# A minibinder against the response regulator ArlR

The binder covers a surface of the bacterial response regulator ArlR where a helix runs beside the edge of a β-strand. The helix displays a phenylalanine and several aliphatic side chains, while the strand offers backbone groups for hydrogen bonding. The binding effects described here are computed from predicted structures of the interface, and neither structures nor outcomes are measured.

Target sequence: MKKILLIEDERNLHKVLNDYLQGEEIEIISAFDGEEGIKKAKELKPDVVILDLVLPKIQGMDVLRELKKDEVTKHIPIIIFTNLHDFNAIQESVECGVNCYLLKSDYKIEDLLKRVKQVIK

Starting binder, 88 residues: GLSKKEKEDKLKKKLEKIVIELGKKSEKVNEEKEKKGEEPLWLDWGGILKHVREQPVKDVIKLFKVLAKKLKLKKAYKKAEKVEKEAQ

Predicted structure:
């Protein structure tokens, strides 16, 4: 059973992804803010993290830095899925070693899941 | 001469050409990374291109230098450096 940690404050994305993955050998672990996301990444060691950079409590960029610095989580592939177009955010994400930076405005859920499956194989 | 806006527009056109080059070459670079056991990097190249004109020139240059370096595309990196010098 592959595990996806979704760090996203909008609850609808969590529901949609669960619906799309129904019947597959893939589990969604939900985190609705950055603190919860960091904790679950360390405790549950998911096969991939989907991270929105715009989050309450801890900023998504700080979540990314923490996960890539920590020996427990630094090797977990990270897909950024966000509305943030800021080129500084893209640049920092790439320097941290993310696997994907995808804009929600340009990518459908099916396209996101294709990238997830490529990353977890 | 050229207004500040016209100079900025000319620079951004050059940067758009650089990102098109980066996007075209990135697919082969990712294939080579996978052969070496390295992690691929997939970016929304269309989205980056679409938003070039909305970003400060300095931020575009900084990103493209990082991307060219990450993709090991020395010619694209030098093109970004040339635009940087023109912007100064």
């Amino acid at each position: 059973m592959k595990k996806i940690l979704l760090i996203e404050d909008e609850r609808n994305l969590h529901k949609v992804l669960n619906d799309y993955l129904q019947g597959e050998e893939i589990e969604i672990i939900s985190a609705f803010d950055g603190e919860e996301g960091i904790k679950k990444a360390k405790e549950l060691k998911p096969d991939v993290v989907i991270l929105d950079l715009v989050l309450p409590k801890i900023q998504g960029m700080d979540v990314l830095r923490e996960l890539k610095k920590d020996e427990v989580t630094k090797h977990i592939p990270i897909i950024i899925f966000t509305n943030l177009h800021d080129f500084n955010a893209i640049q920092e994400s790439v320097e941290c070693g993310v696997n994907c930076y995808l804009l929600k405005s340009d990518y459908k859920i099916e396209d996101l899941l294709k990238r997830v499956k490529q990353v977890i194989k | 001469g050229l207004s500040k806006k016209e100079k900025e527009d000319k620079l951004k056109k050059k940067l758009e050409k650089i990102v098109i080059e980066l996007g075209k070459k990135s697919e082969k670079v990712n294939e080579e990374k996978e052969k070496k056991g390295e992690e691929p990097l997939w970016l929304d190249w269309g989205g980056i291109l679409k938003h070039v004109r909305e970003q400060p020139v300095k931020d575009v240059i900084k990103l493209f230098k990082v991307l060219a370096k990450k993709l090991k595309l020395k010619k694209a990196y030098k093109k970004a450096e040339k635009v940087e010098k023109e912007a100064q």

At the outset, the binder loop around W42 pairs with the target backbone at N99 and Y101. The binder's second helix gathers around target F87, and its third follows the target helix from F87 to E95. Throughout, residues numbered 85 or higher are the target's, and lower numbers are the binder's. Each round mutates the reference, meaning the best design so far, and is compared with it.

Round 1. Q55M/K70F changes a loop glutamine lying against target F87 and a third-helix lysine lying against target V94. The predicted hold on the target is much looser, and the starting design remains the reference. No reliable bound arrangement emerges, so the contacts offer no explanation.

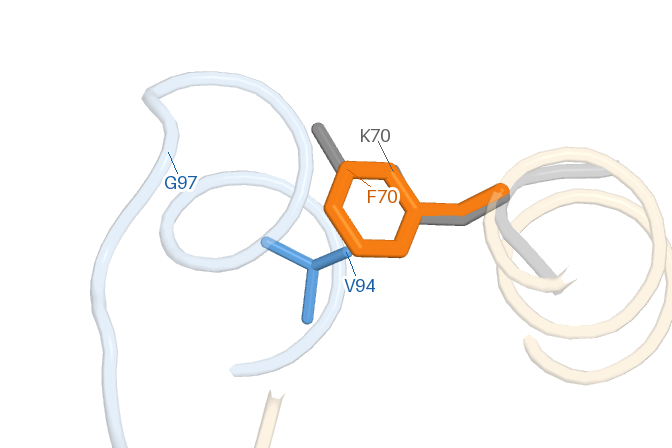
K70F near target V94 and G97, with the old side chain in gray, the new one in orange and target residues in blue. Dashes in these pictures mark polar contacts in a single prediction; a bond that most other predictions lack is treated as absent in the text.

Round 2. P40Y/D44M/I48L alters a proline that grazes target N99, an aspartate paired with the Y101 backbone near the like-charged D106, and an isoleucine against F87. The prediction flags a possible affinity loss, and the set is dropped. M44 gains nonpolar contacts with I90 and L103, Y40 hydrogen-bonds to Q118, and L48 still meets F87. However, the backbone pairing at 44 disappears, as does the packing of binder L43 on Y101. Loosening the loop from the strand probably costs more than removing the charge repulsion gains.

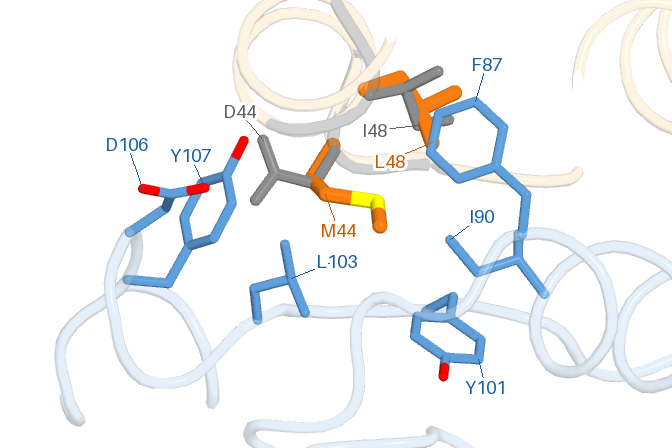
D44M and I48L with target F87, I90, Y101, L103, D106 and Y107.

Round 3. L63Y/L67H replaces third-helix leucines, L63 resting on target F87, I90 and Q91, and L67 on V94. Introduced into this binder, the pair is a large predicted setback and is discarded. The complex cannot be modelled with confidence. Rings bearing polar groups may be poorly suited to this largely nonpolar patch.

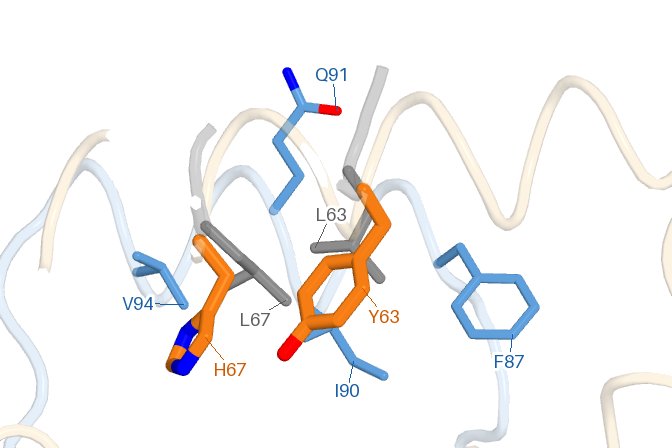
L63Y and L67H with target F87, I90, Q91 and V94.

Round 4. D59F/L63I changes the aspartate that hydrogen-bonds to target N88, together with the leucine over F87, I90 and Q91. With these mutations in place, predicted binding falls steeply, and the reference stands. The binder's placement is uncertain. Phenylalanine cannot supply the hydrogen bond, and isoleucine branches closer to the backbone than leucine, so either could be responsible.

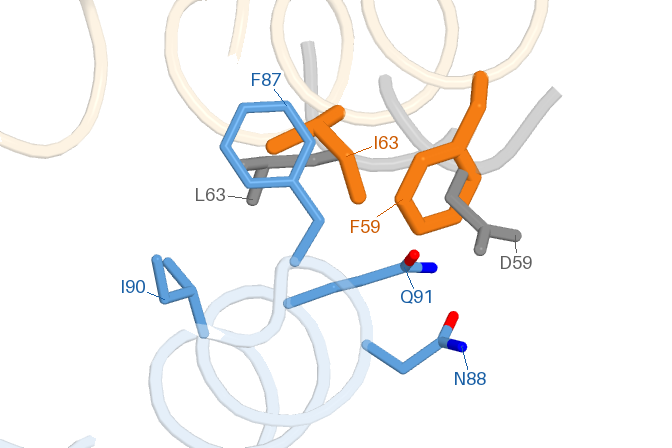
L63I and D59F with target F87, N88, I90 and Q91.

Round 5. E39D/W42Y shortens a loop glutamate hydrogen-bonded to target N99 and replaces the tryptophan that pairs with the N99 and Y101 backbone while resting on C100, R115 and Q118. The modelled hold is tighter, and this variant becomes the reference. Y42 preserves the tryptophan's contacts, whereas D39 only brushes N99. The contacts do not account for the gain, though they suggest that the hydrogen bond from 39 is dispensable.

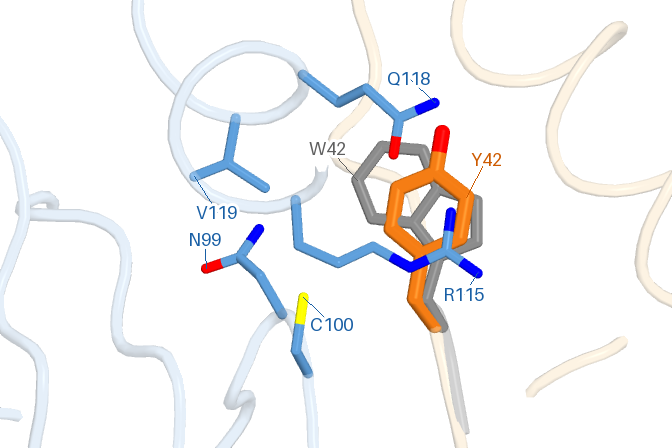
W42Y with target N99, C100, R115, Q118 and V119.

Round 6. L43F/H51F replaces a loop leucine against target Y101 and a second-helix histidine against H85 and F87. A large loss of affinity is predicted, and neither mutation is kept. F43 trades Y101 for V94, while F51 retains F87 but trades H85 for I90. Binder L41 loses V94 and I48 loses F87, suggesting that the new rings displace neighbors from their places.

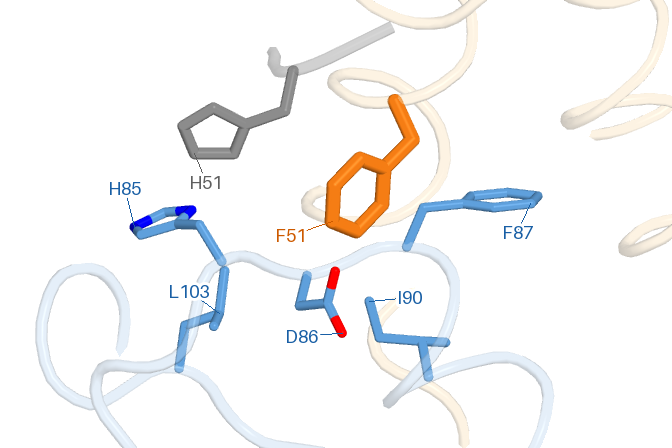
H51F with target H85, D86, F87, I90 and L103.

Round 7. P40A/H51R changes the proline at the margin of target N99 and the histidine against H85 and F87. In this binder the pair is predicted to be neutral, so the reference is unchanged. R51 keeps the histidine's partners, reaches L103 and forms a salt bridge with D106. Meanwhile, binder D44 loses its backbone pairing with Y101, and Y42 leaves Q118. The gains and losses may cancel.

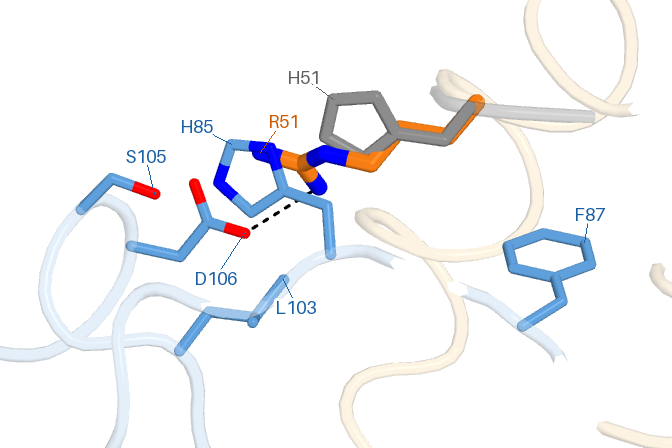
H51R with target H85, F87, L103, S105 and D106.

Round 8. L41V/V52A trims a loop leucine touching target V94 and a second-helix valine touching F87. Computed binding falls sharply, and both mutations are set aside. V41 loses V94 and only skims V98 and N99, while A52 still reaches F87. The smaller side chains probably bury less nonpolar surface, and may also support the binder's own fold less well.

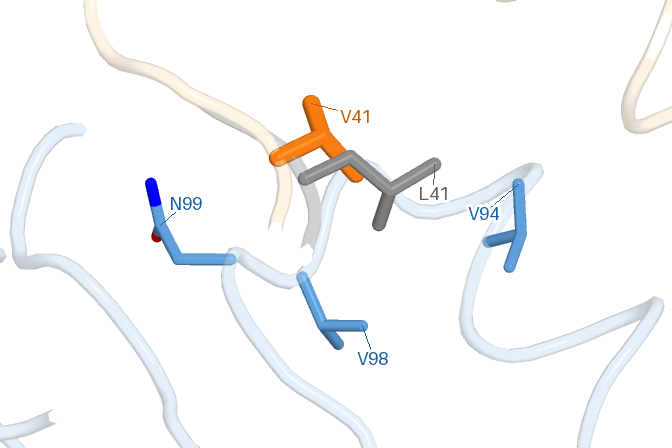
L41V with target V94, V98 and N99.

Round 9. H51R/L63F/K82E changes the histidine against target H85 and F87, the leucine over F87, I90 and Q91, and a fourth-helix lysine away from the interface. The predicted hold is far looser, and the reference stays. R51 again bridges to D106, F63 keeps the leucine's partners, and E82 makes no lasting contact. Since H51R was tolerated in round 7, suspicion falls on L63F, whose ring may fit badly despite touching the same residues.

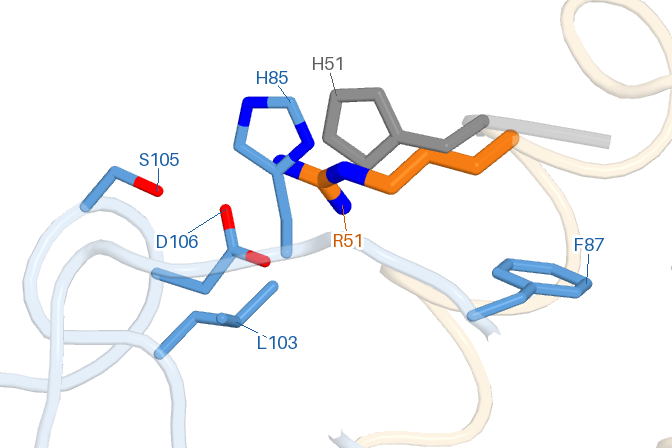
H51R with target H85, F87, L103, S105 and D106.

Round 10. Y42N/G47D/L67R replaces the tyrosine at the target strand, a second-helix glycine just reaching L103 and D106, and the leucine on V94. The computation points to a large affinity loss, and the set is rejected. No dependable complex is obtained. Plausible causes include losing the aromatic ring, adding negative charge near D106 and placing a charged group against V94.

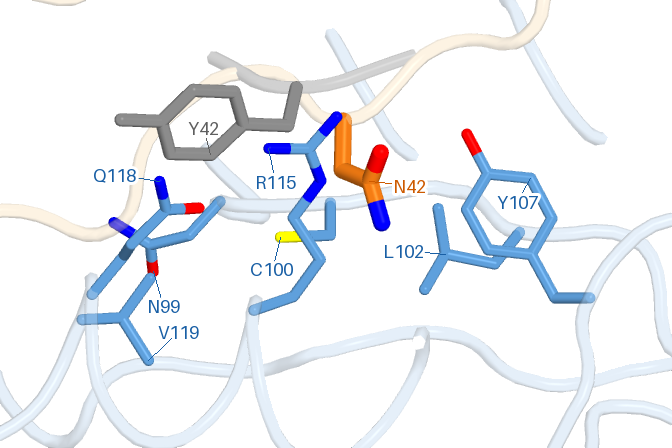
Y42N, laid onto the earlier design's pose, with target N99, C100, L102, Y107, R115, Q118 and V119.

Round 11. L43M/D59S/K62R changes the leucine against target Y101, an aspartate that now only grazes F87 and N88, and a third-helix lysine against Q91. Together they are a predicted improvement, and all are carried into the new reference. M43 spans V94 and Y101, although binder L41 recedes from V94. S59 hydrogen-bonds to N88, and R62 makes only slight contact. Binder Q55 gains hydrogen bonds to the H85 and F87 backbone, and D44 to that of L103. Flexible methionine and compact serine may let the binder settle more closely, but their contributions cannot be separated.

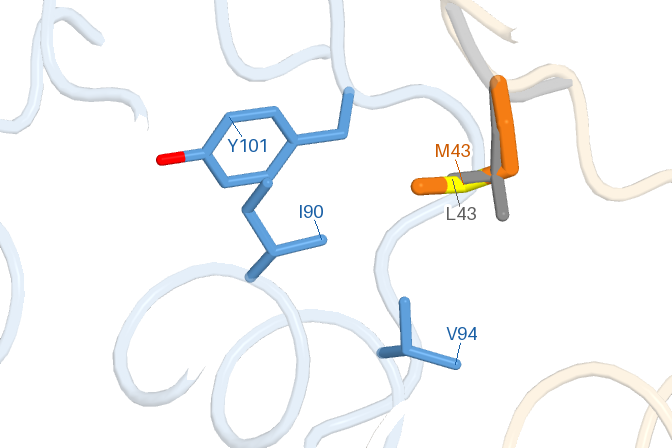
L43M with target I90, V94 and Y101.

Round 12. E34Y/Y42H alters a first-helix glutamate at the fringe of target Q118 and the tyrosine, which now covers C100, R115, Q118 and V119. With the pair in place, modelled binding falls, and the reference is retained. Y34 remains marginal. H42 keeps the backbone pairing but loses Q118 and V119, so its smaller ring probably covers too little of this site.

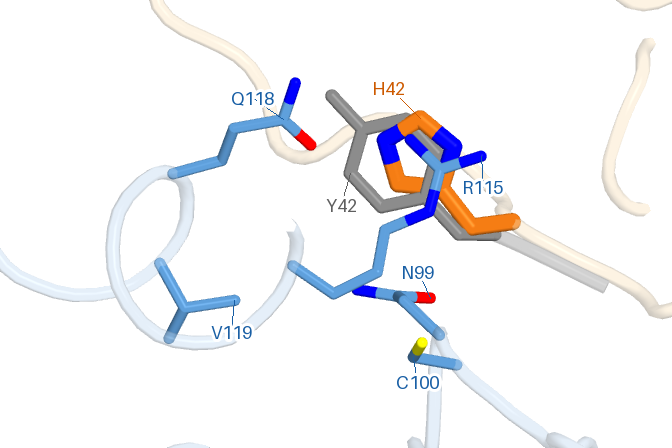
Y42H with target N99, C100, R115, Q118 and V119.

Round 13. L41W/L63Y/K70E replaces a leucine now lightly touching target V94, V98 and N99, the leucine over F87, I90 and Q91, and the lysine on V94. The expected hold is much looser, and none is adopted. As with L63Y in round 3, no trustworthy binding arrangement is found. Crowding at 63 is a reasonable guess, though the other mutations may contribute.

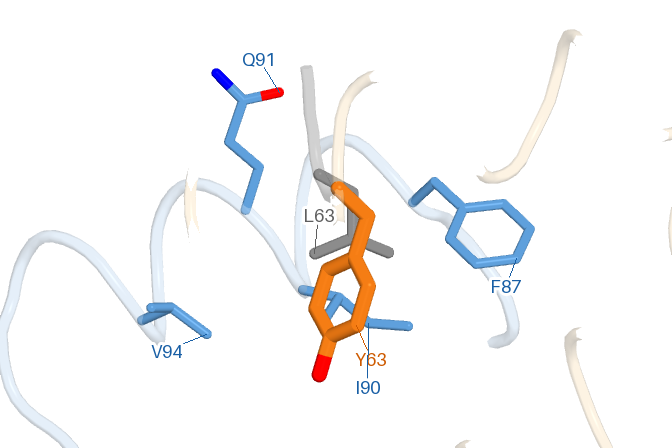
L63Y with target F87, I90, Q91 and V94.

Round 14. E54S/P56K/A80V changes a second-helix glutamate that brushes target H85, plus a loop proline and a fourth-helix alanine, both clear of the target. Predicted affinity is essentially unchanged, as is the reference. None of the new side chains makes a persistent contact, which probably explains the indifference.

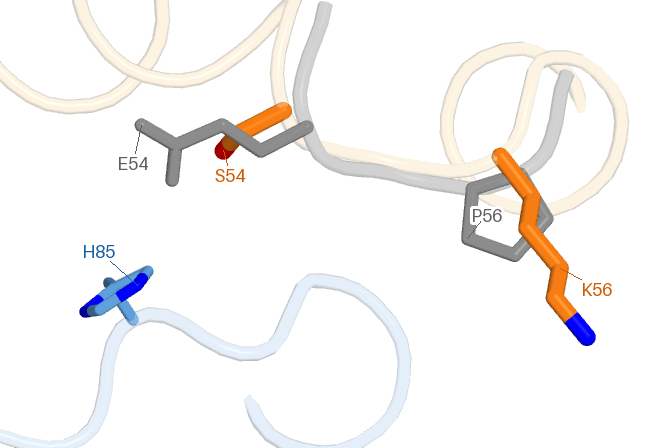
E54S and P56K with target H85.

Round 15. K33R/K58E replaces lysines in the first and third helices, neither in steady contact with the target. The pair is computed to be neutral for binding and is not carried forward. Both replacements also stay off the interface, where even a charge reversal appears to matter little.

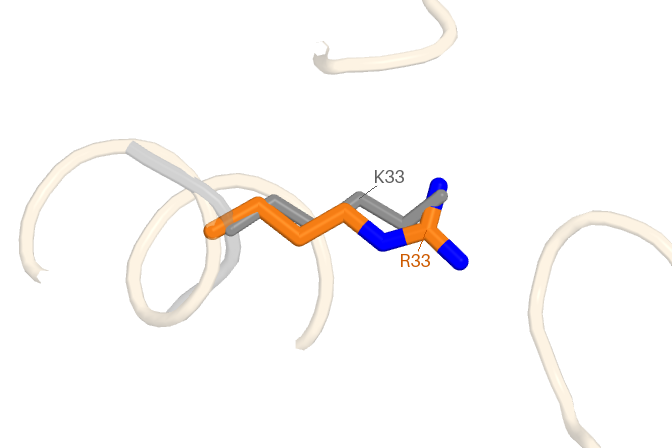
K33R, with no target residue close enough to be drawn.

Round 16. P40T/L63W/F64I changes the proline skimming target N99 and V119, the leucine over F87, I90 and Q91, and a neighboring phenylalanine that just reaches F87. Predicted binding falls a long way, and the reference holds. T40 stays marginal, I64 loses contact, and W63 keeps the leucine's partners. Binder H51 leaves F87, and Q55 loses its hydrogen bonds to the target backbone. A poor fit at 63, or altered packing at 64, probably disturbs the cluster around F87.

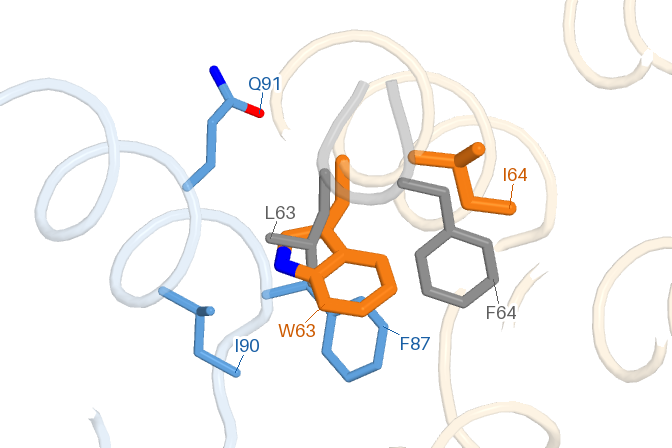
L63W and F64I with target F87, I90 and Q91.

Round 17. K25F/K78N replaces lysines in the first and fourth helices, both away from the target. The modelled hold is much as it was, and the reference is kept. Binder F64 settles against F87, but neither new residue engages the target, consistent with the small effect.

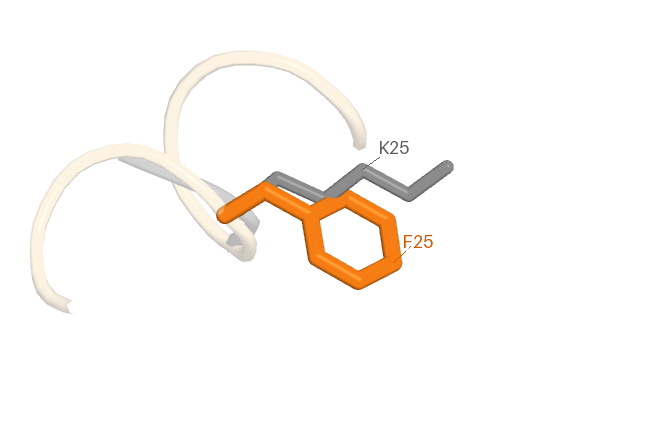
K25F, with no target residue close enough to be drawn.

The best design is the reference from round 11, carrying E39D/W42Y/L43M/D59S/K62R. Its interface is modelled with confidence, and it is predicted to bind far better than the starting design.

Final binder: GLSKKEKEDKLKKKLEKIVIELGKKSEKVNEEKEKKGEDPLYMDWGGILKHVREQPVKSVIRLFKVLAKKLKLKKAYKKAEKVEKEAQ

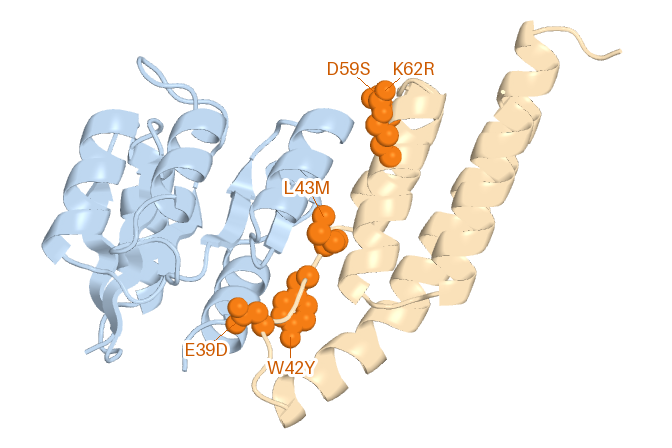
The final complex, with the target in pale blue, the binder in pale orange and side chains that differ from the start as orange spheres.

Along the target strand, the predictions favor a binder loop that preserves backbone pairing with N99 and Y101 through positions 42 and 44. Position 42 calls for a sizeable aromatic ring, with tyrosine in the best design and histidine and asparagine in poorer ones. At 43, methionine reaches both V94 and Y101. D44 is worth keeping despite the nearby target D106, which forms a salt bridge with binder K50.

On the target helix, the predictions favor enclosing F87 with binder I48, H51, V52, Q55, V60 and L63, and covering V94 with V66, L67 and K70. Q55 and a small polar residue at 59 add hydrogen bonds at the rim. Leucine appears best shaped for 63, since every variant carrying isoleucine or an aromatic residue there fares much worse, although none changes that position alone. Also disfavored are combinations that put polar groups at 67, phenylalanine at 43 and 51, or smaller side chains at 41 and 52. Mutations confined to positions away from the interface offer little predicted gain.